Designing a minibinder against an extracellular protein from Acidobacteriota

The surface covered by the binder, on an extracellular protein from Acidobacteriota, consisted largely of loops rich in glycine, alanine and proline. Neighboring helices added histidine, arginine and tryptophan side chains.

Target sequence: MTLADIKQLTPKIVVIALVISTSTAMCKAQTLLTQKALSVEAALSVATGALDKCRADGYRISLTVLDASGLVKAQVRGDGTGPHTLEHSRRKAYTALTFKRTSADTAKAWASATTPPPVIEGTVGAAGGVPIRAGNEIIGAIGVSGAPGGEKDEACANAGIAKIADLLK

The starting design was a three-helix minibinder of 85 residues: SKEEDYEYVLDELREAFKEMYEYFYEDYIKDYDDEESKEYFDEIYKGDLKEMEDFFKVYIKNRPGMSKEELLEFGLKFVEENDPF

Here is the predicted structure of the unmutated complex.
Amino acid sequence: MTLADIKQLTPKIVVIALVISTSTAMCKAQTLLTQKALSVEAALSVATGALDKCRADGYRISLTVLDASGLVKAQVRGDGTGPHTLEHSRRKAYTALTFKRTSADTAKAWASATTPPPVIEGTVGAAGGVPIRAGNEIIGAIGVSGAPGGEKDEACANAGIAKIADLLK
Amino acid sequence: SKEEDYEYVLDELREAFKEMYEYFYEDYIKDYDDEESKEYFDEIYKGDLKEMEDFFKVYIKNRPGMSKEELLEFGLKFVEENDPF
Repeated sequence: MTLADIKQLTPKIVVIALVISTSTAMCKAQTLLTQKALSVEAALSVATGALDKCRADGYRISLTVLDASGLVKAQVRGDGTGPHTLEHSRRKAYTALTFKRTSADTAKAWASATTPPPVIEGTVGAAGGVPIRAGNEIIGAIGVSGAPGGEKDEACANAGIAKIADLLK
Repeated sequence: SKEEDYEYVLDELREAFKEMYEYFYEDYIKDYDDEESKEYFDEIYKGDLKEMEDFFKVYIKNRPGMSKEELLEFGLKFVEENDPF
């Protein structure tokens, strides 16, 4: 092997080795995320559970189930509810999704802060929104509106989530 | 006094909430004139008012450096934007 052969081969080997190394490192460093997604069937089960709980308690409600991206999976306006309750339920769900805690806990945090909370479009400082968690992952949220007081809305939301508890493990 | 200022802000917020409820009742639920529906909507009003009051009592107490005008401005905006009706 001559010095000319080494010079010709060395640049080509280094380029191939760098391309192989960078391609391998890029594949390991550039992974696609995997996320659980709430099915429409699971969303409808959550919705039915919340309606059933509130109906048993004598409350007329609207509800919204959001996926992890904040898009509506299910919405129900209960009979005899005000038209505003549907949008209000969506805001409660969106609050729970955005802040990753119940909308009641968000409201408490806003009340306890030393400065006014920022106004964030589509959120609301009222109880009745609950994140839907699969393990440590938030896969959606439910919001309930129309019961007398947000704590009663939240109880219905929790009963709804309980309908799919086996899926959320 | 500070306590008088807090009660003034709470009273103004109660009135703002009541006006929104009366507006909602006049424009939305006036066609539901039976006693059961009126009693149910009154129950909703009382529950939501209590939730709002509990929020503002904590909010005001945790912001002793805000003037009553500042507390009222935020409070009225909050009532308007977080109307549970």

Its first helix lay against the target around Pro83 and His84. The second reached target Arg60, the loop around Pro148 and the helix bearing Trp110, while the third met target Pro117 and Val124. Nothing was measured, and every structure and effect on binding was a model's prediction. Each round mutated the best design so far, called the parent sequence.

The first round, E51V, left predicted affinity about the same. In the second helix, binder Glu51 had hydrogen bonded to the backbone of target Ala127 and Gly150, whereas valine made no lasting contact. Binder Tyr28 gained bonds to target Arg60 and Gly80, perhaps compensating. The mutation was not kept.

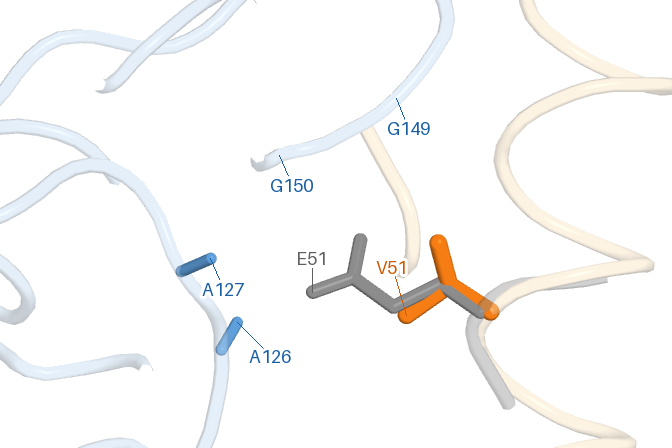
E51V, with the old side chain gray, the new one orange, and target Ala126, Ala127, Gly149 and Gly150 blue. Here and below, any dashes link polar atoms that lie close in one sampled model; some don't hold up in repeat predictions, and the text doesn't count them.

The binder bearing N62K was predicted to perform like the parent sequence, which stayed in place. At the end of the second helix, lysine rested against target Ser112 just as asparagine had, suggesting room for a longer, positive side chain.

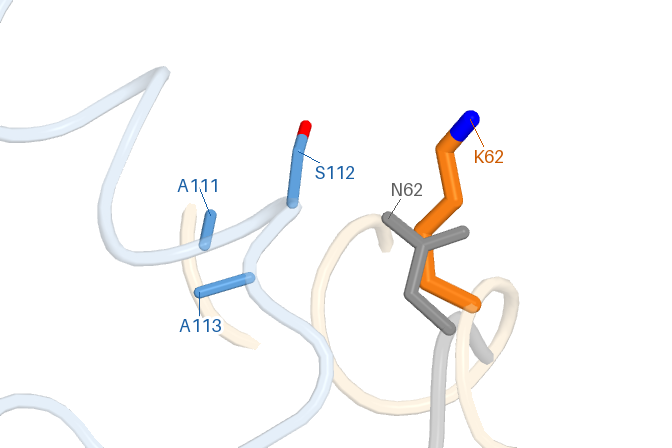
N62K beside target Ala111, Ser112 and Ala113.

When F24Y was made, predicted binding became far better, and the mutation was kept. Binder Phe24, in the first helix, had packed against target His84, which tyrosine only grazed. Binder Tyr28 and Tyr32, however, gained hydrogen bonds to the backbone of target Gly80. The added hydroxyl may therefore have helped indirectly, by changing how this helix sat.

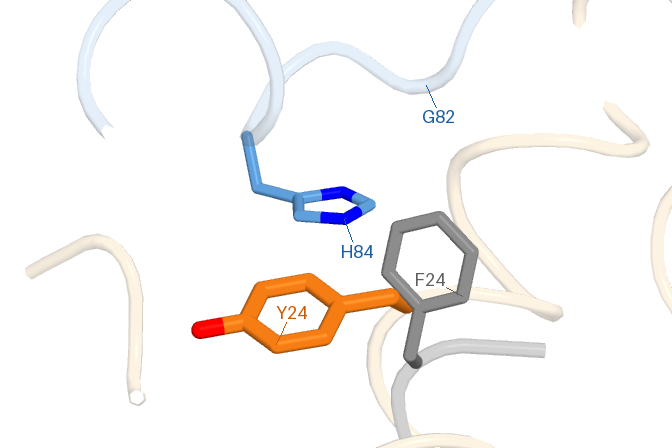
F24Y beside target Gly82 and His84.

By the model's reckoning, the D48H variant was a weaker binder than the parent sequence, and it was dropped. Binder Asp48, in the second helix, had hydrogen bonded to the backbone of target Gly149. Histidine lay against that glycine and bonded to the backbone of target Ala147 instead. A compact carboxylate, a good acceptor for backbone amides, probably suited this loop better.

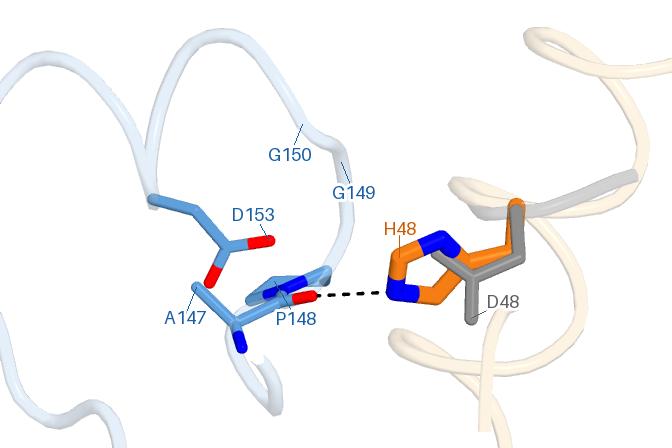
D48H beside target Ala147 to Gly150 and Asp153.

Given N62D, the model expected greatly diminished binding, and the variant was discarded. Binder Asn62 had only brushed target Ala111 and Ser112, yet with aspartate the binder could not be placed reliably, leaving no contacts to interpret. One possibility is that negative charge was unwelcome near the carbonyls ending that target helix, where lysine had been tolerated.

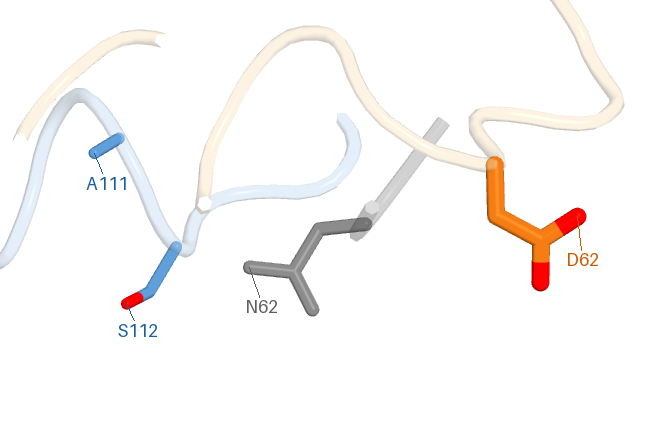
N62D, laid onto the parent sequence's pose, beside target Ala111 and Ser112.

The mutation D48T weakened predicted affinity and was set aside. Threonine scarcely reached target Gly149, losing the backbone hydrogen bond made by binder Asp48. Binder Tyr28 and Tyr32 also let go of target Gly80, although the former found other partners. Being small and polar was apparently not enough at this position.

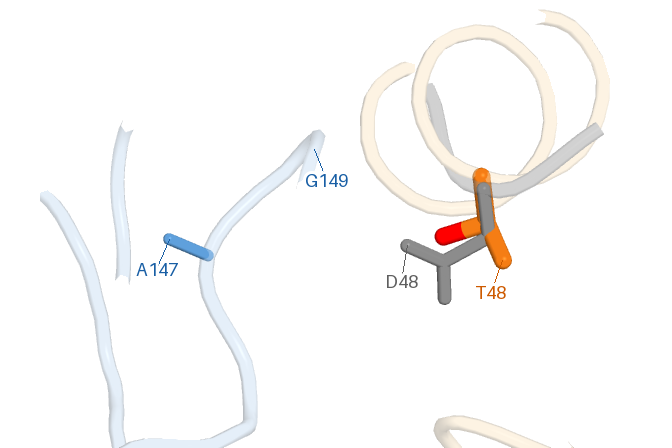
D48T beside target Ala147 and Gly149.

The binder bearing D48R fell far below the parent sequence in the predictions and was rejected. Arginine traded the bond to target Gly149 for one to the Ala147 backbone and formed a salt bridge with target Asp153, but it also brought positive charge near target Lys92. Repulsion, bulk and the loss of the binder's bonds to target Gly80 may have outweighed the new pairing.

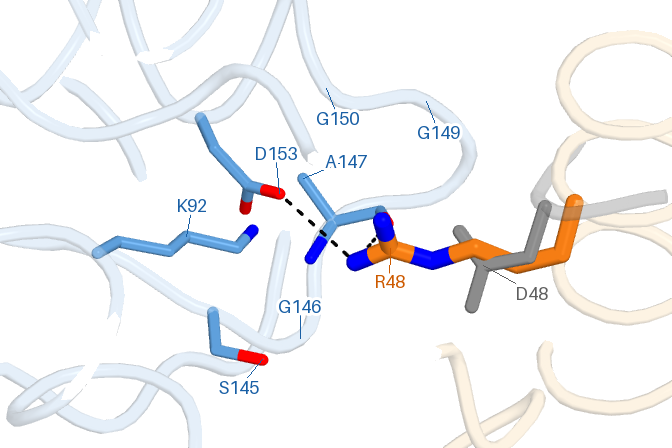
D48R among target Lys92, Ala147, Gly149 and Asp153.

With F85M made, binding was predicted to be better, and this variant became the parent sequence. The binder's terminal Phe85 had no stable contact at this stage, whereas methionine settled against target His84. A flexible hydrophobic chain plausibly fitted where a rigid ring did not. Binder Phe78 also gained packing against target Trp110.

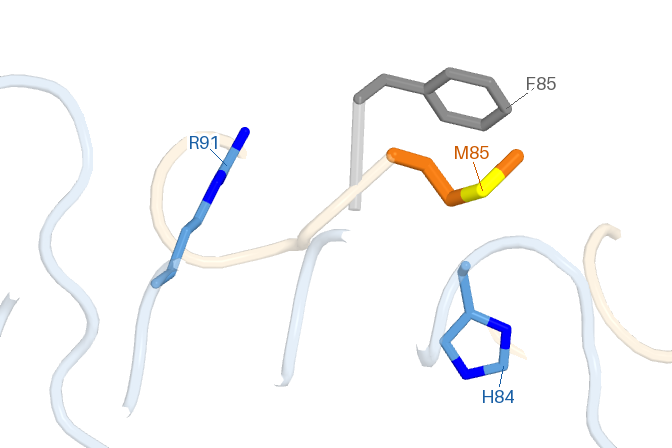
F85M beside target His84 and Arg91.

The model judged the N82T variant a weaker binder, so it was not retained. In the third helix, binder Asn82 had packed against target Val124 and hydrogen bonded to the Gly125 backbone. Threonine kept only a faint touch on the valine, probably because its shorter, branched side chain lacked the amide's reach.

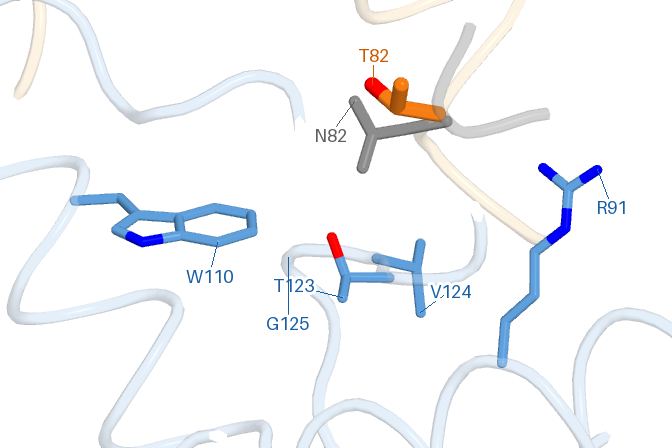
N82T among target Arg91, Trp110, Val124 and Gly125.

Given Y28F, the model expected improved binding, and the mutation was carried forward. Binder Tyr28, in the first helix, had hydrogen bonded to target Arg60 and the Gly80 backbone while lying along Gly80 to Gly82. Phenylalanine kept only packing against target Thr81, and binder Glu36 lost its salt bridge to target Arg60. These losses did not explain the gain, though removing the hydroxyl may have spared the cost of stripping water from it.

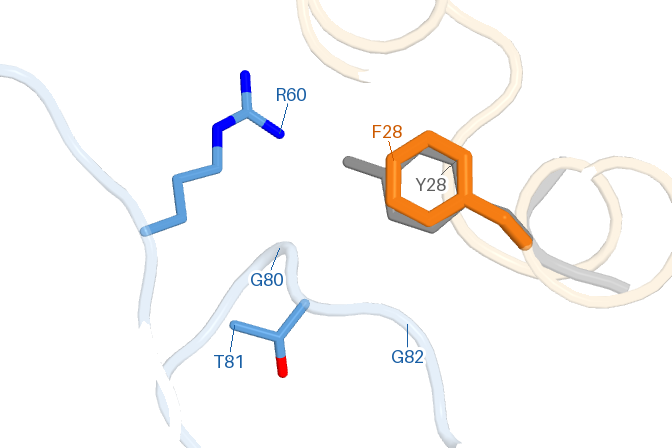
Y28F beside target Arg60, Gly80, Thr81 and Gly82.

The mutation E81Q improved predicted affinity and joined the parent sequence. In the third helix, glutamine preserved the hydrogen bond from the binder's backbone to target Arg91 but lost glutamate's packing against target Val119. Elsewhere, binder Asp27 came against target Pro83. The contacts offered no clear cause, although a neutral amide might sit more easily than a charge beside this partly hydrophobic loop.

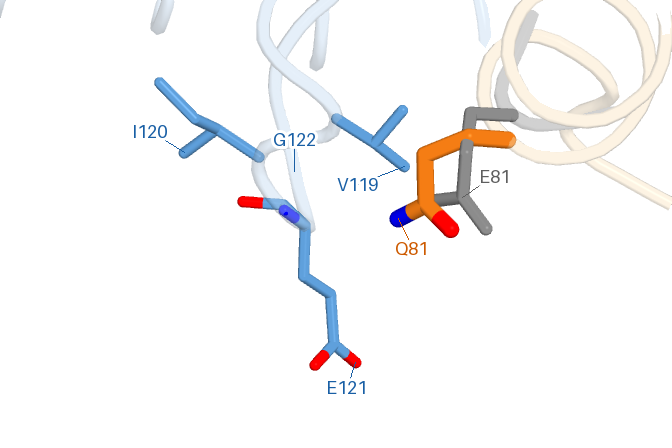
E81Q beside target Val119, Ile120, Glu121 and Gly122.

The binder bearing R63N was predicted to underperform the parent sequence and was dropped. From the loop after the second helix, binder Arg63 had hydrogen bonded to the backbone of target Trp110, Ala111, Ala113 and Thr115. Asparagine retained only the bond to target Ala113 and the packing against Thr114. Arginine's long reach and broad donor group seemed suited to capping the carbonyls at the end of this target helix.

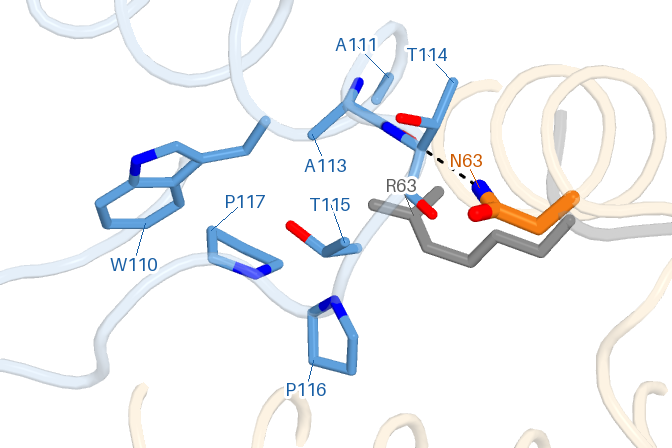
R63N beside target Trp110, Ala111 and Ala113 to Pro117.

When S37D was made, modelled binding was far poorer, so serine stayed. Binder Ser37, in the second helix, had hydrogen bonded to target Arg60, and aspartate turned this into a salt bridge. Yet binder Tyr24, Asp27 and Tyr32 lost contacts with target His84, Pro83 and Gly80, respectively. Despite new contacts from binder Tyr25 and Phe28, the charge pair may have drawn the first helix into a less favorable position.

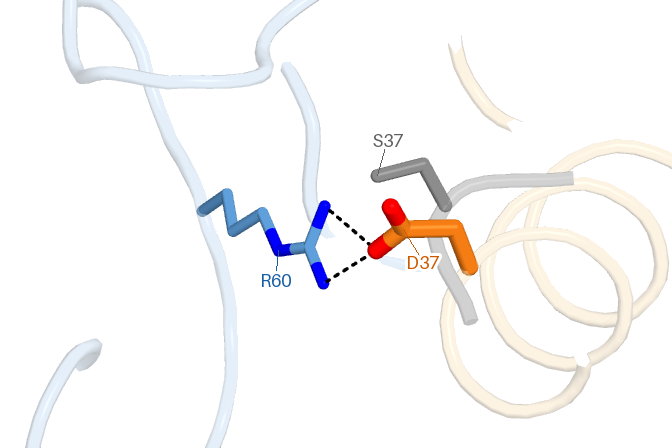
S37D beside target Arg60.

By the model's reckoning, Y24S+N62L gave a far weaker binder, and neither mutation was kept. Binder Ser24 lost the aromatic packing against target His84. Binder Leu62 still touched target Ser112 but could not make asparagine's hydrogen bond to the Ala111 backbone. Either loss could have mattered, and the paired change did not separate them.

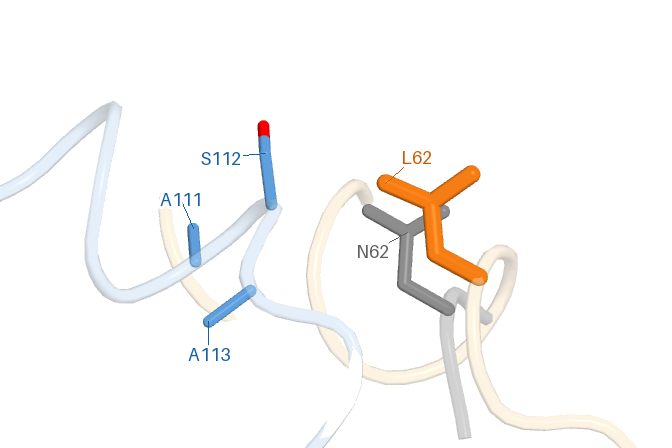
N62L, from Y24S+N62L, beside target Ala111, Ser112 and Ala113.

Given D48Y+R63N, the model expected much diminished binding, and the pair was rejected. Binder Asp48 had by then only skimmed target Ala147 and Gly149, while tyrosine reached target His88 and hydrogen bonded to Lys92 and Asp153. Binder Asn63 again gave up most of arginine's backbone bonds. R63N alone had done less harm to the same parent sequence, so the bulky tyrosine probably added to the damage despite its new contacts.

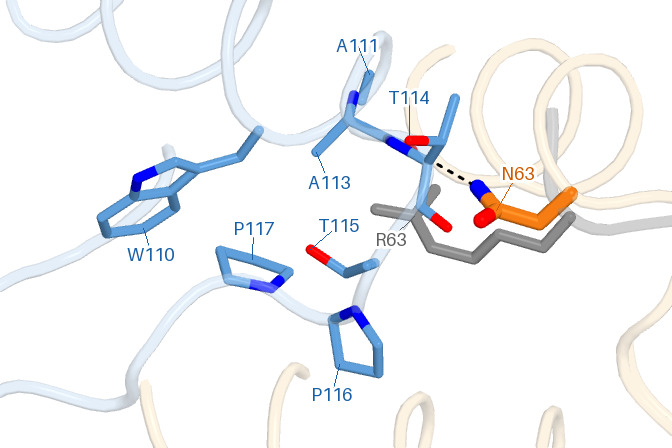
R63N, from D48Y+R63N, beside target Trp110, Ala111 and Ala113 to Pro117.

The mutation N82T, tried now on the updated parent sequence, again weakened predicted affinity and was discarded. Threonine replaced asparagine's packing against target Val124 and its bond to Gly125 with glancing contacts, and binder Met85 came away from target His84. The preference for asparagine had thus survived the intervening changes.

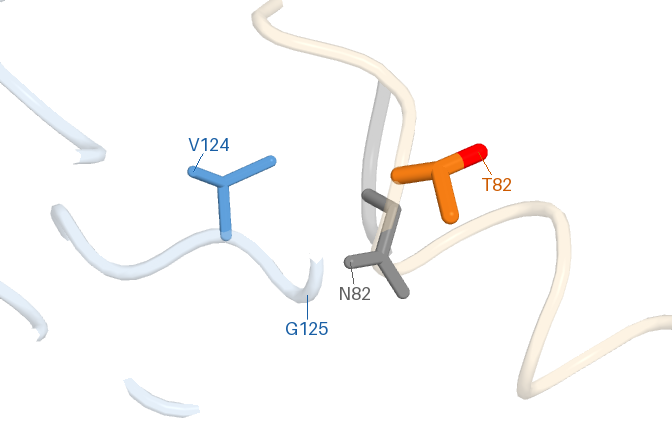
N82T beside target Val124 and Gly125, with the old binder laid onto the new pose.

The binder bearing Y40L did far worse than the parent sequence in the model and was not kept. In the second helix, binder Tyr40 had lain against target Tyr59 and Arg60 and hydrogen bonded to the backbone of target Arg60 and Gly146. Leucine preserved only the packing against the arginine. Tyrosine's ring and hydroxyl apparently tied two target loops together in a way an aliphatic chain could not.

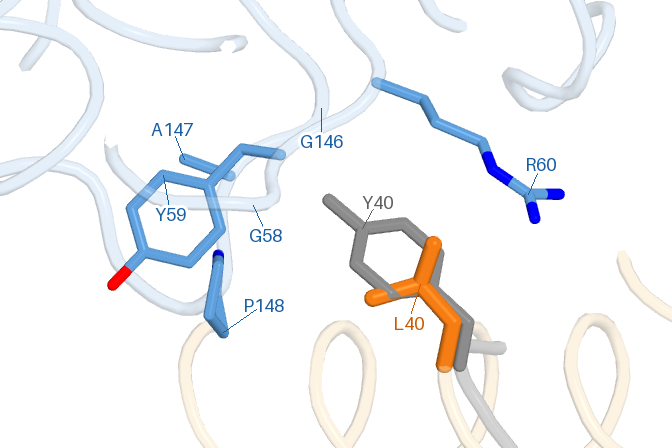
Y40L among target Tyr59, Arg60 and Gly146 to Pro148.

With D27E+I44M made, binding was predicted to be better, and both mutations were kept. In the first helix, binder Glu27 touched target Pro83 as aspartate had. In the second, binder Ile44 had packed along target Gly146 to Pro148, whereas methionine spanned target Gly146 and His84. Binder Tyr24 and Phe28 also gained packing against target Pro83. The longer side chains may have filled this region better, but neither could be credited alone.

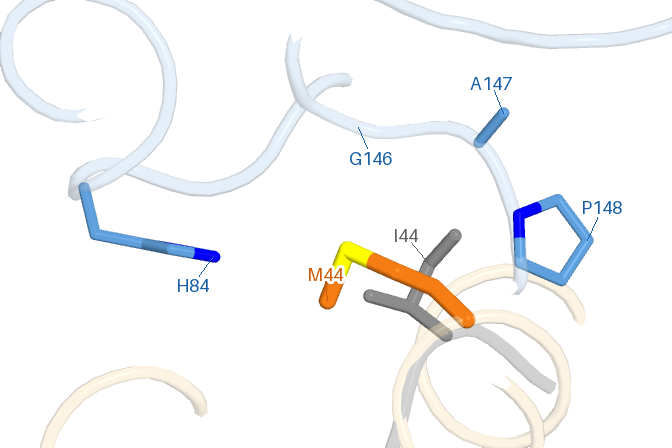
I44M, from D27E+I44M, among target His84, Gly146, Ala147 and Pro148.

That round produced the best design overall, which carried F24Y+D27E+Y28F+I44M+E81Q+F85M. It was predicted to bind far better than the starting design, with a confidently modelled interface.

Final sequence: SKEEDYEYVLDELREAFKEMYEYYYEEFIKDYDDEESKEYFDEMYKGDLKEMEDFFKVYIKNRPGMSKEELLEFGLKFVEQNDPM

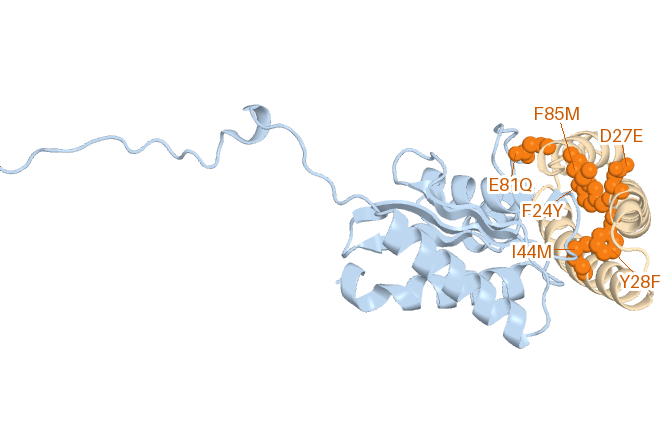
The final complex, with the target pale blue, the binder pale orange and the side chains that differ from the start as orange spheres.

Taken together, the predictions favored a binder whose side chains hydrogen bonded to the target's exposed backbone. Binder Tyr40 bridged target Arg60 and Gly146, binder Asp48 offered a short carboxylate to target Gly149, binder Arg63 capped the target's Trp110 helix, and binder Asn82 extended an amide to target Gly125. Every replacement tried at these positions lowered predicted binding. Not all such bonds were essential, since binder Glu51 could give way to valine with little change.

Around target Gly80 to His84, the predictions favored aromatic and flexible hydrophobic groups, namely tyrosine at binder position 24, phenylalanine at 28 and methionine at 85, with Glu27 and Met44 supported only as a pair. They also preferred neutral glutamine to glutamate at binder position 81.

The changes to avoid, by the same predictions, were aspartate at binder positions 37 and 62, bulk or positive charge at 48, and shorter side chains at 40, 63 and 82. New salt bridges to target Arg60 and Asp153 both accompanied large predicted losses, so a close fit to the backbone of these loops appeared to matter more than pairing with the target's charges.